The target is a bacterial VRR-NUC domain-containing protein.

Target sequence: MASIEEIIEDKAKRQLESLQIDYFTKTQPINTEIDSALSKYPSKSGGSGKNYPDIKLFLKTGELRKIPVMIEVKGTKGRLARFKNGEIENTNDKGELLFKNIGDYALNGAVHYANAILDYTHSYDEVIALGINATTRTTKAKILPQNMPFII

Starting binder sequence: MYIFIKRRRSADDSDEDEKKRKKEILPLIRLLARALAGLFFPGKFTLKEISSTKTSNYVNYLYEIKYLEQ

Backbone model:
Amino acid sequence: MASIEEIIEDKAKRQLESLQIDYFTKTQPINTEIDSALSKYPSKSGGSGKNYPDIKLFLKTGELRKIPVMIEVKGTKGRLARFKNGEIENTNDKGELLFKNIGDYALNGAVHYANAILDYTHSYDEVIALGINATTRTTKAKILPQNMPFII
Amino acid sequence: MYIFIKRRRSADDSDEDEKKRKKEILPLIRLLARALAGLFFPGKFTLKEISSTKTSNYVNYLYEIKYLEQ
């Protein structure tokens, strides 16, 4: 039985597909350089595992530059983002990683992935992190693929 | 929904270069917001810049996307 988070993630994938936007799932490699960078960063859970963004994709500016987009989805109420002093609170005042925030909040997790890419790739100087948090109220009856006639 | 952009700064980057790249990224942010509209409400949304931060090593932008019920 699919969790609410899995349902929201699947609907996000369907939206991307309807718009012919190529994406990579949690288990699909995106490229060697980015996959390596994600593997070099501590797991967002704080454990021994690896970093697996829910959805990965590229956007292009013109023909020459690709911008990686790391997307994280949470289906539990109140899990969109954690801030301190207007900043995304992925570290404490000593610069130590706050794995509870990184793991529990969609935006915070996505930013963790973006930082991994910026720290450990040479090909990418700009990354987009996207946090999605949807509840049963925001997902009911309104989650169907849209006909959106535009091209990336 | 939140969209966060982080960019590494180069010693050669001017303020004009930064403004140009920011101007180039905004259409992509709107595209992402529109692409994911079906998760929330079809139709219109607002895009609000929540913060813009510049350090010696990075430039960060945080955007909040609110979907408007139709």

All structures and binding outcomes described here are computed predictions, not measurements.

The first round makes R7→Y, R21→K and Y58→F in the binder, and predicted affinity is essentially unchanged. In the first strand, Y7 still lies against the target's E126 but cannot form arginine's salt bridge. On the helix, K21 keeps a bridge to E126 and loses the one to the target's D125, which binder R8 now makes. F58, lacking a hydroxyl, trades a hydrogen bond with the target's D119 for contact with L118. The starting sequence remains the working design.

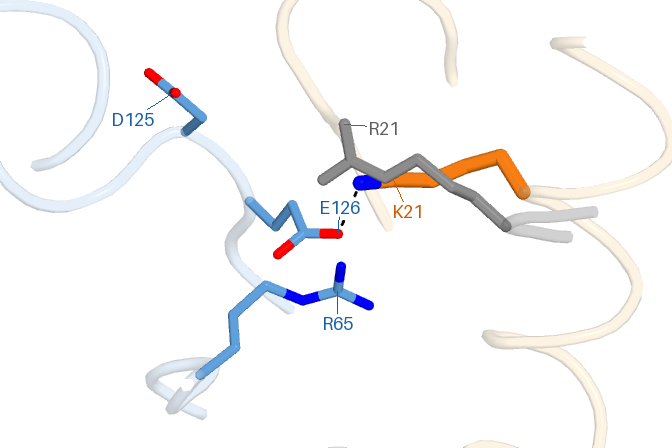
R21→K beside the target's R65, D125 and E126, with the old side chain gray, the new one orange and target residues blue. Dashes in these pictures mark polar contacts in a single prediction; some don't hold up in repeat predictions, and the text doesn't count them.

The second round combines I3→S, R21→K and F41→L, and the variant is predicted to bind far more weakly. Strand residue I3 rests on the target's L130, which the small, polar serine only grazes. K21 and loop residue L41 make no lasting contact with the target. Loss of hydrophobic cover over L130 is a plausible cause, although it is not tested separately.

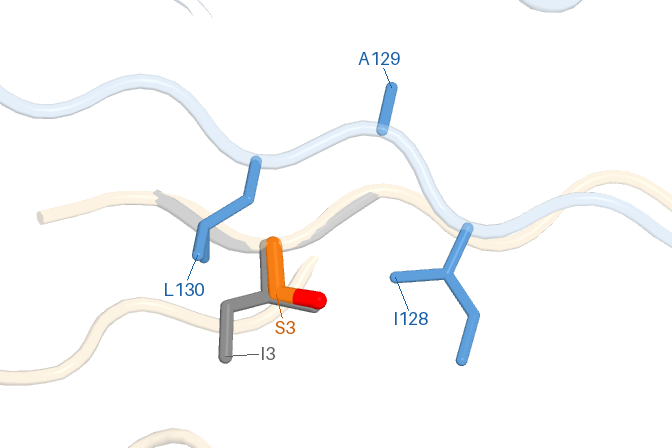
I3→S with the target's I128, A129 and L130.

With F4→M, E24→A and R34→H, the third round scores below the working design. Methionine keeps the strand's backbone hydrogen bond to the target's A129 but loses the ring's packing against I88, V111 and A129. On the helix, A24 gives up a salt bridge to the target's R65, while position 34 has no partner before or after. Either loss could contribute.

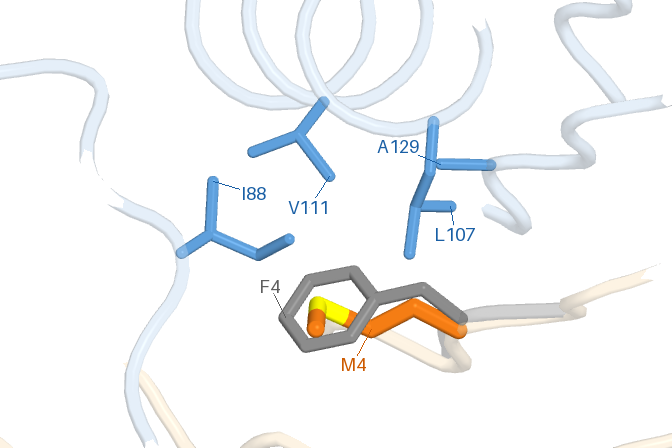
F4→M among the target's I88, L107, V111 and A129.

Round four introduces I25→K, L32→Q and L39→F, and predicted affinity is lower. Both helix mutations put polar groups on a largely hydrophobic surface. K25 abandons the target's I67, E126 and I128, and Q32 retains only L59 of its former partners while adding I67. The binder settles differently, with loop residue F39 moving from the target's K11, A12 and I132 to L16, L19, I21 and L59. These new contacts apparently do not make up for the losses.

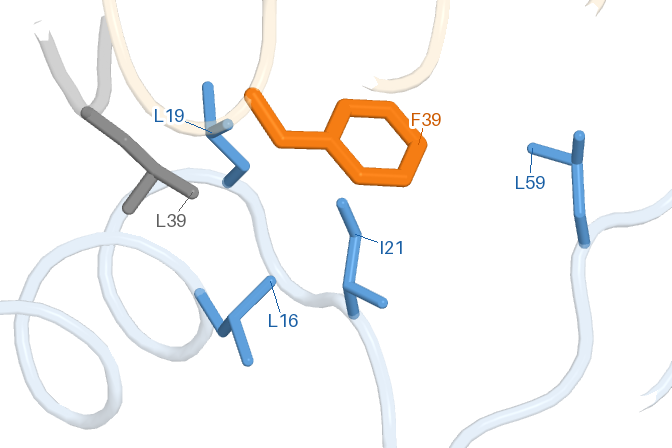
L39→F near the target's L16, L19, I21 and L59, with the old binder laid onto the new pose.

Round five tests R21→K alone and leaves predicted binding about where it was. Here the lysine holds neither of arginine's salt bridges to the target's D125 and E126, but it also escapes the nearby positive charge of R65. The bridges therefore seem dispensable, and the large drop in round two more likely involves I3→S or F41→L.

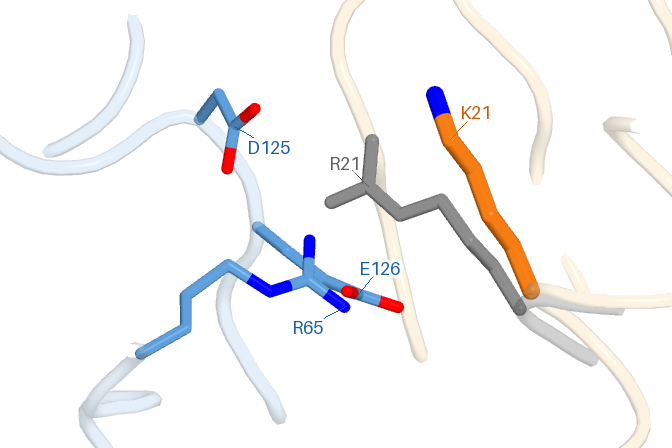
R21→K with the target's R65, D125 and E126.

In round six, D12→G, L31→I and R34→K produce a variant that scores level with the working design. Loop position 12 and helix position 34 have no persistent target contact in either form, and I31 loses only a glancing touch on the target's L59. Such peripheral positions appear to tolerate these substitutions.

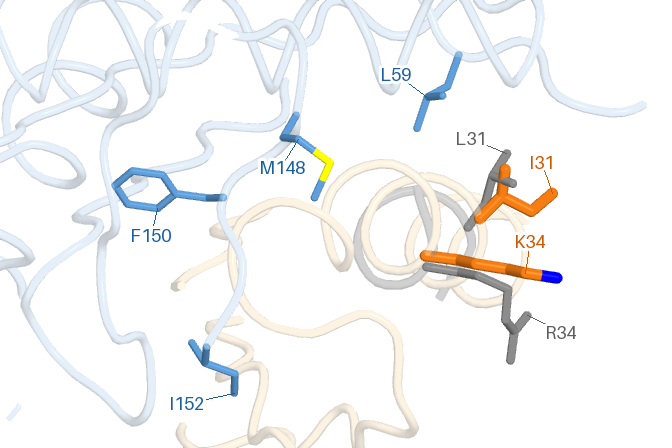
L31→I and R34→K with the target's L59, M148, F150 and I152.

The seventh round, I3→P with F4→Y and G38→S, is predicted to destabilize the complex severely. P3 still touches the target's L130, Y4 keeps phenylalanine's contacts, and loop residue S38 adds a hydrogen bond to the target's Q15. However, binder Y2 loses its backbone hydrogen bond to the target's G131, and M1 leaves the target's I132. Proline has no amide hydrogen and fits poorly in a strand, so it may distort this pairing, though the tyrosine hydroxyl could also be costly in a hydrophobic site.

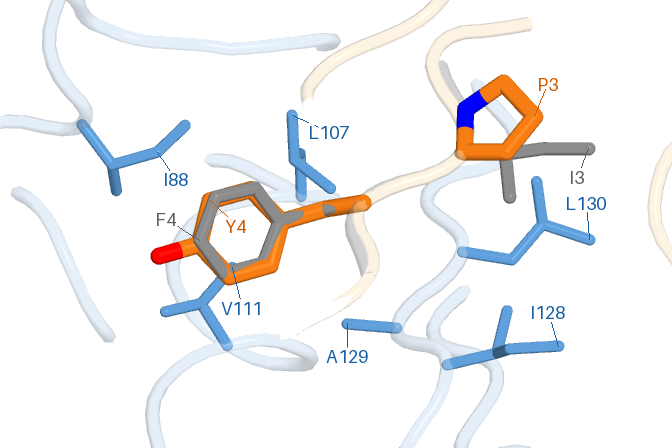
I3→P and F4→Y with the target's I88, V111, A129 and L130.

Round eight brings F4→K, L28→V and P42→Y, and the result is expected to be a weaker binder. K4 retains the backbone bond to the target's A129, but its side chain meets only V111 and brings a charge to a nonpolar patch. On the helix, V28 preserves contact with the target's L59 and T61, while the loop mutation removes only a faint contact with Q146. Position 4 is the likeliest source of the decline.

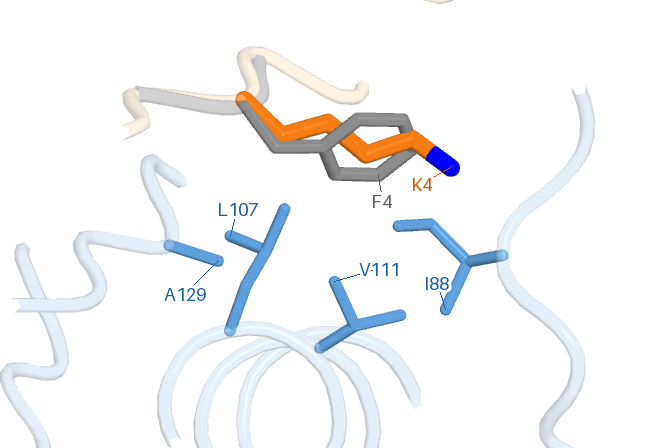
F4→K among the target's I88, L107, V111 and A129.

Predicted affinity is lower in round nine, which makes R8→F, L28→Y and Y58→L. Binder R8 donates hydrogen bonds to the backbone of the target's L118 and Y124. Phenylalanine can lie against L118 and keep the main-chain bond to D125, but it cannot replace those side-chain bonds. L58 also loses tyrosine's bond to the target's D119, whereas Y28 keeps leucine's partners. The missing polar contacts offer a reasonable explanation.

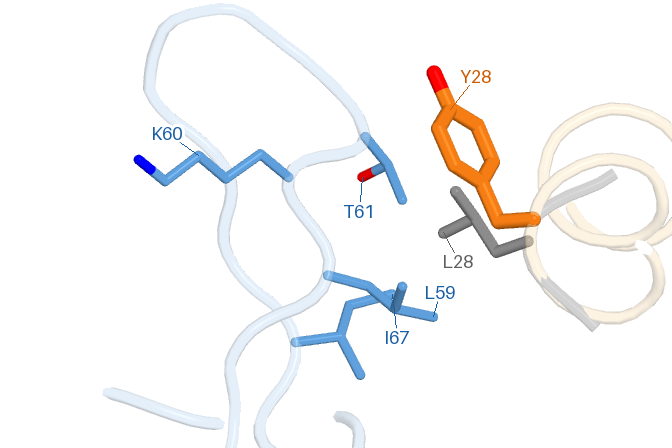
L28→Y beside the target's L59, K60, T61 and I67.

Round ten isolates R34→H, with no appreciable change in predicted affinity. The histidine reaches the target's L19, whereas arginine had no regular partner, but this extra contact brings no evident benefit. The result points to F4→M or E24→A as the cause of the decline in round three.

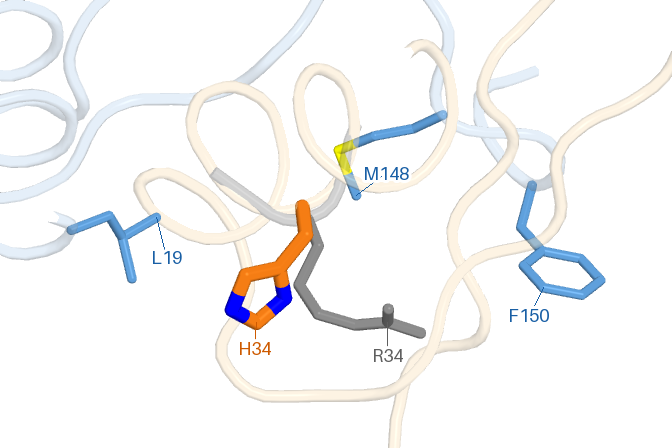
R34→H with the target's L19, M148 and F150.

Y2→F, R21→L and L32→F, in round eleven, score far below the working design. F2 keeps tyrosine's contacts with the target's L80, A81, F83 and L107, and its backbone bond to G131. L21 cannot form salt bridges. The bulkier F32 leaves the target's I128 and L130 for L16 and L57, and the binder sits in a new orientation. The ring may fit poorly beneath the helix, but its effect cannot be separated from the other two mutations.

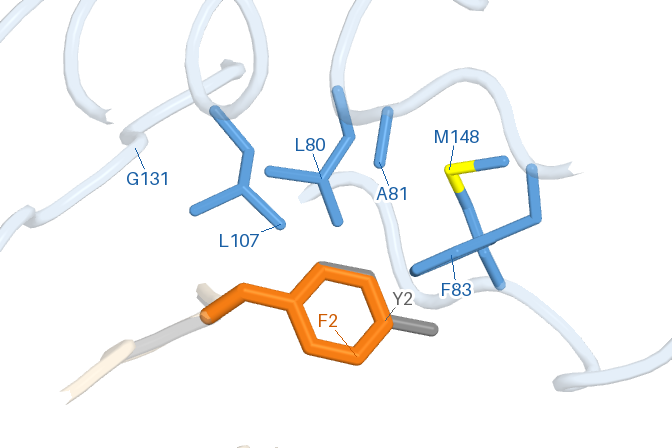
Y2→F among the target's L80, A81, F83, L107 and G131.

Round twelve makes the single mutation M1→L, which is predicted to bind more weakly. At the tip of the strand, methionine touches both L130 and I132 of the target, while leucine reaches only L130. The longer, unbranched side chain probably spans this surface better.

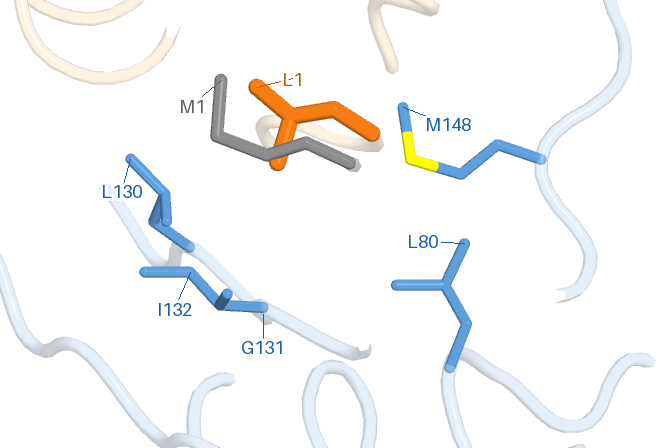
M1→L with the target's L130, G131 and I132.

In round thirteen, L39→I, E64→K and Y67→K leave predicted affinity much the same. I39 stays against the target's K11 and A12 but lets go of I132, which binder L36 now touches. Positions 64 and 67, on the third strand, do not engage the target before or after, which may be why their new positive charges are tolerated.

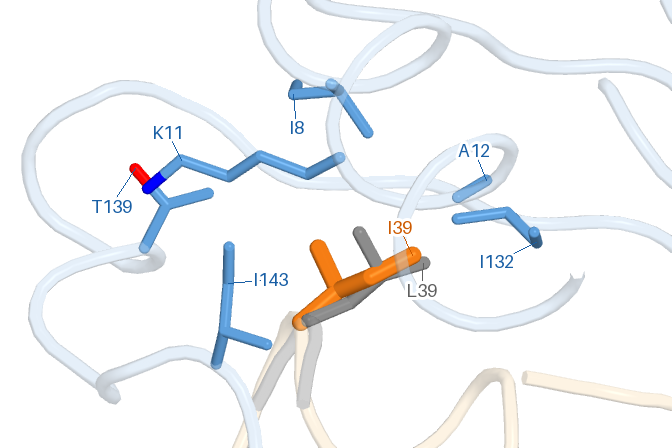
L39→I near the target's I8, K11, A12 and I132.

Round fourteen combines R8→V, G38→W and F40→Q, giving a variant expected to be a weaker binder. V8 keeps its main-chain bond to the target's D125 but, like F8, cannot hydrogen bond to the L118 and Y124 backbone. In the loop, polar Q40 loses phenylalanine's contact with the target's I132, and W38, for all its size, merely brushes Q15. The changes at 8 and 40 are both credible causes.

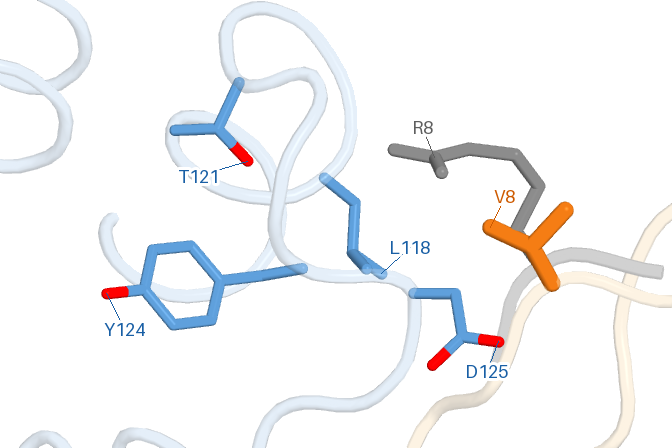
R8→V with the target's L118, T121, Y124 and D125.

R21→D stands alone in round fifteen, and predicted affinity is much lower. Aspartate loses the salt bridges to the target's D125 and E126, but lysine lost them in round five without penalty. The more likely problem is a negative charge facing this acidic pair. The helix also seems to loosen, as binder I25, L28 and L32 lose contact with the target's I128, T61 and V69, respectively.

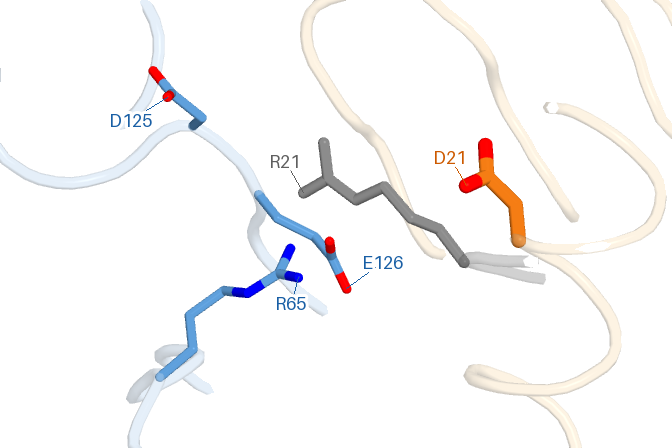
R21→D with the target's R65, D125 and E126.

Round sixteen makes K6→I, R8→V and L28→F, which together are predicted to destabilize the complex greatly. Strand residue K6 hydrogen bonds to the target's N115, lies along L118 and pairs with the V127 backbone, and isoleucine keeps none of these interactions. V8 now loses even the backbone bond to the target's D125, while F28 exchanges the target's L59 for K60 as the binder is displaced. This end of the strand appears to have come unpaired, though no single mutation can be blamed.

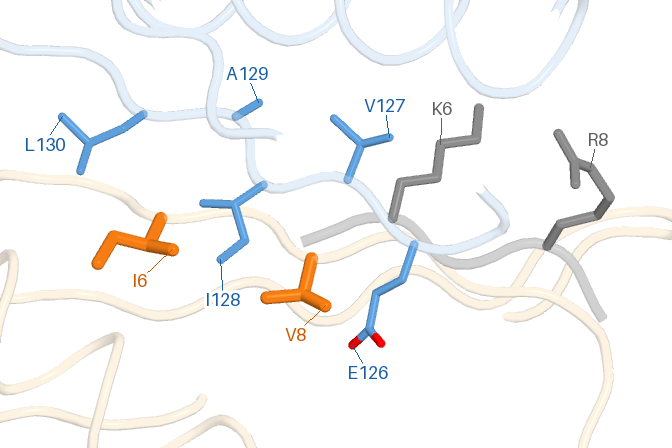
K6→I and R8→V near the target's E126, V127 and I128, with the old binder laid onto the new pose.

Round seventeen makes E18→I, and the variant is predicted to bind more tightly. Neither residue at this helix position has a persistent target contact. The only gain is a hydrogen bond from the backbone of binder A35 to the target's Q15, which also appears in neutral and poorer variants, so the contacts do not explain the result. An indirect effect of removing a negative charge is possible. E18→I is carried into the working design.

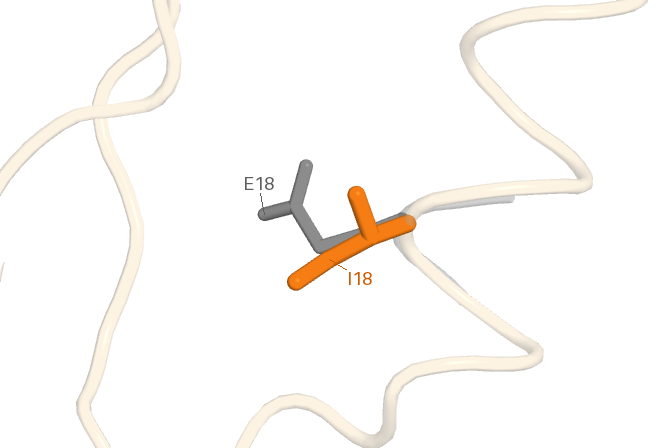
E18→I, with no target residue close enough to be drawn.

Round eighteen adds L39→I and scores about the same as the new working design. Both side chains lie against the target's K11 and A12, suggesting that either aliphatic shape suits this loop position. The mutation is not retained.

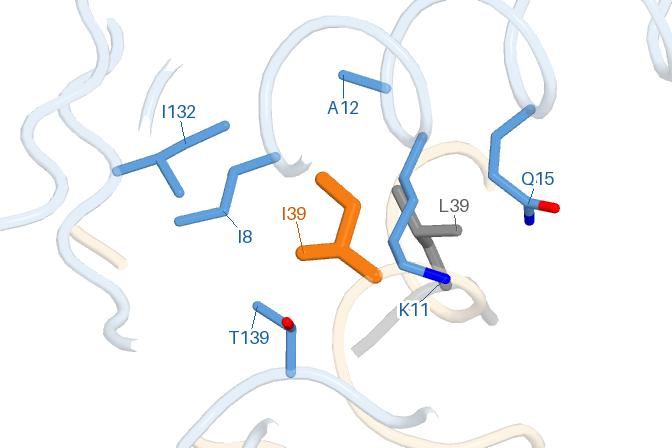
L39→I near the target's K11, A12, Q15 and I132.

Predicted affinity is higher in round nineteen, with I5→V, L39→I and F40→L. V5 keeps the strand's contact with the target's E126, L40 touches the target's A134 as F40 does in the working design, and I39 adds Q15 to its partners. Elsewhere, binder L28 gains the target's I67, while F4 loses its packing against A129. Since L39→I alone was neutral, the smaller side chains at 5 and 40 may allow a better fit, separately or in combination with it. All three mutations are kept.

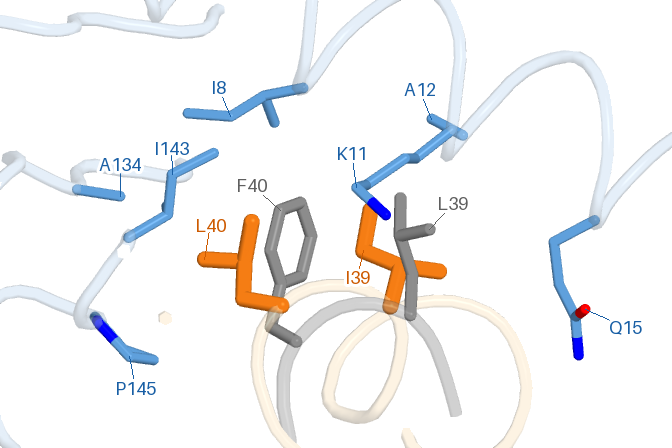
F40→L and L39→I with the target's K11, A12, Q15 and A134.

The best design overall thus carries I5→V, E18→I, L39→I and F40→L. It is expected to be a stronger binder than the starting design, and its interface is modelled with confidence.

Final binder sequence: MYIFVKRRRSADDSDEDIKKRKKEILPLIRLLARALAGILFPGKFTLKEISSTKTSNYVNYLYEIKYLEQ

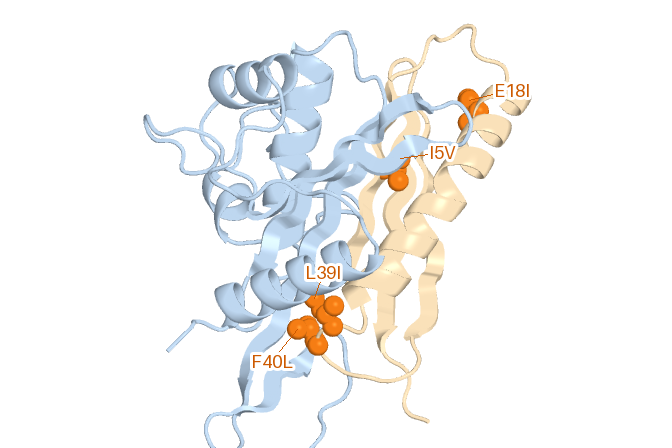
The whole final complex, with the target pale blue, the binder pale orange and side chains that differ from the start as orange spheres.

Against this target, the predictions favor a binder strand whose residues 2, 4, 6 and 8 pair with the target backbone at G131, A129, V127 and D125. Its first half should be hydrophobic, with methionine at 1 spanning the target's L130 and I132, an aromatic ring at 2 beside L80 and F83, isoleucine at 3 over L130, and phenylalanine at 4 against I88 and V111. Further along, K6 and R8 supply hydrogen bonds to the target's N115 and to the backbone of L118 and Y124.

On the helix, the predictions favor aliphatic residues at 25, 28, 32 and 36, covering the target's L59, I67, V69, I128 and L130, with arginine or lysine at 21. Isoleucine is preferred to glutamate at 18, for reasons that remain unclear, and medium-sized aliphatic residues suit loop positions 39 and 40.

The clearest things to avoid, each tested alone, are aspartate at 21 and leucine at 1. Evidence from combined mutations also argues against serine or proline at 3, replacing F4, hydrophobic residues at 6 or 8, polar residues at 25 or 32, and a bulky ring at 32.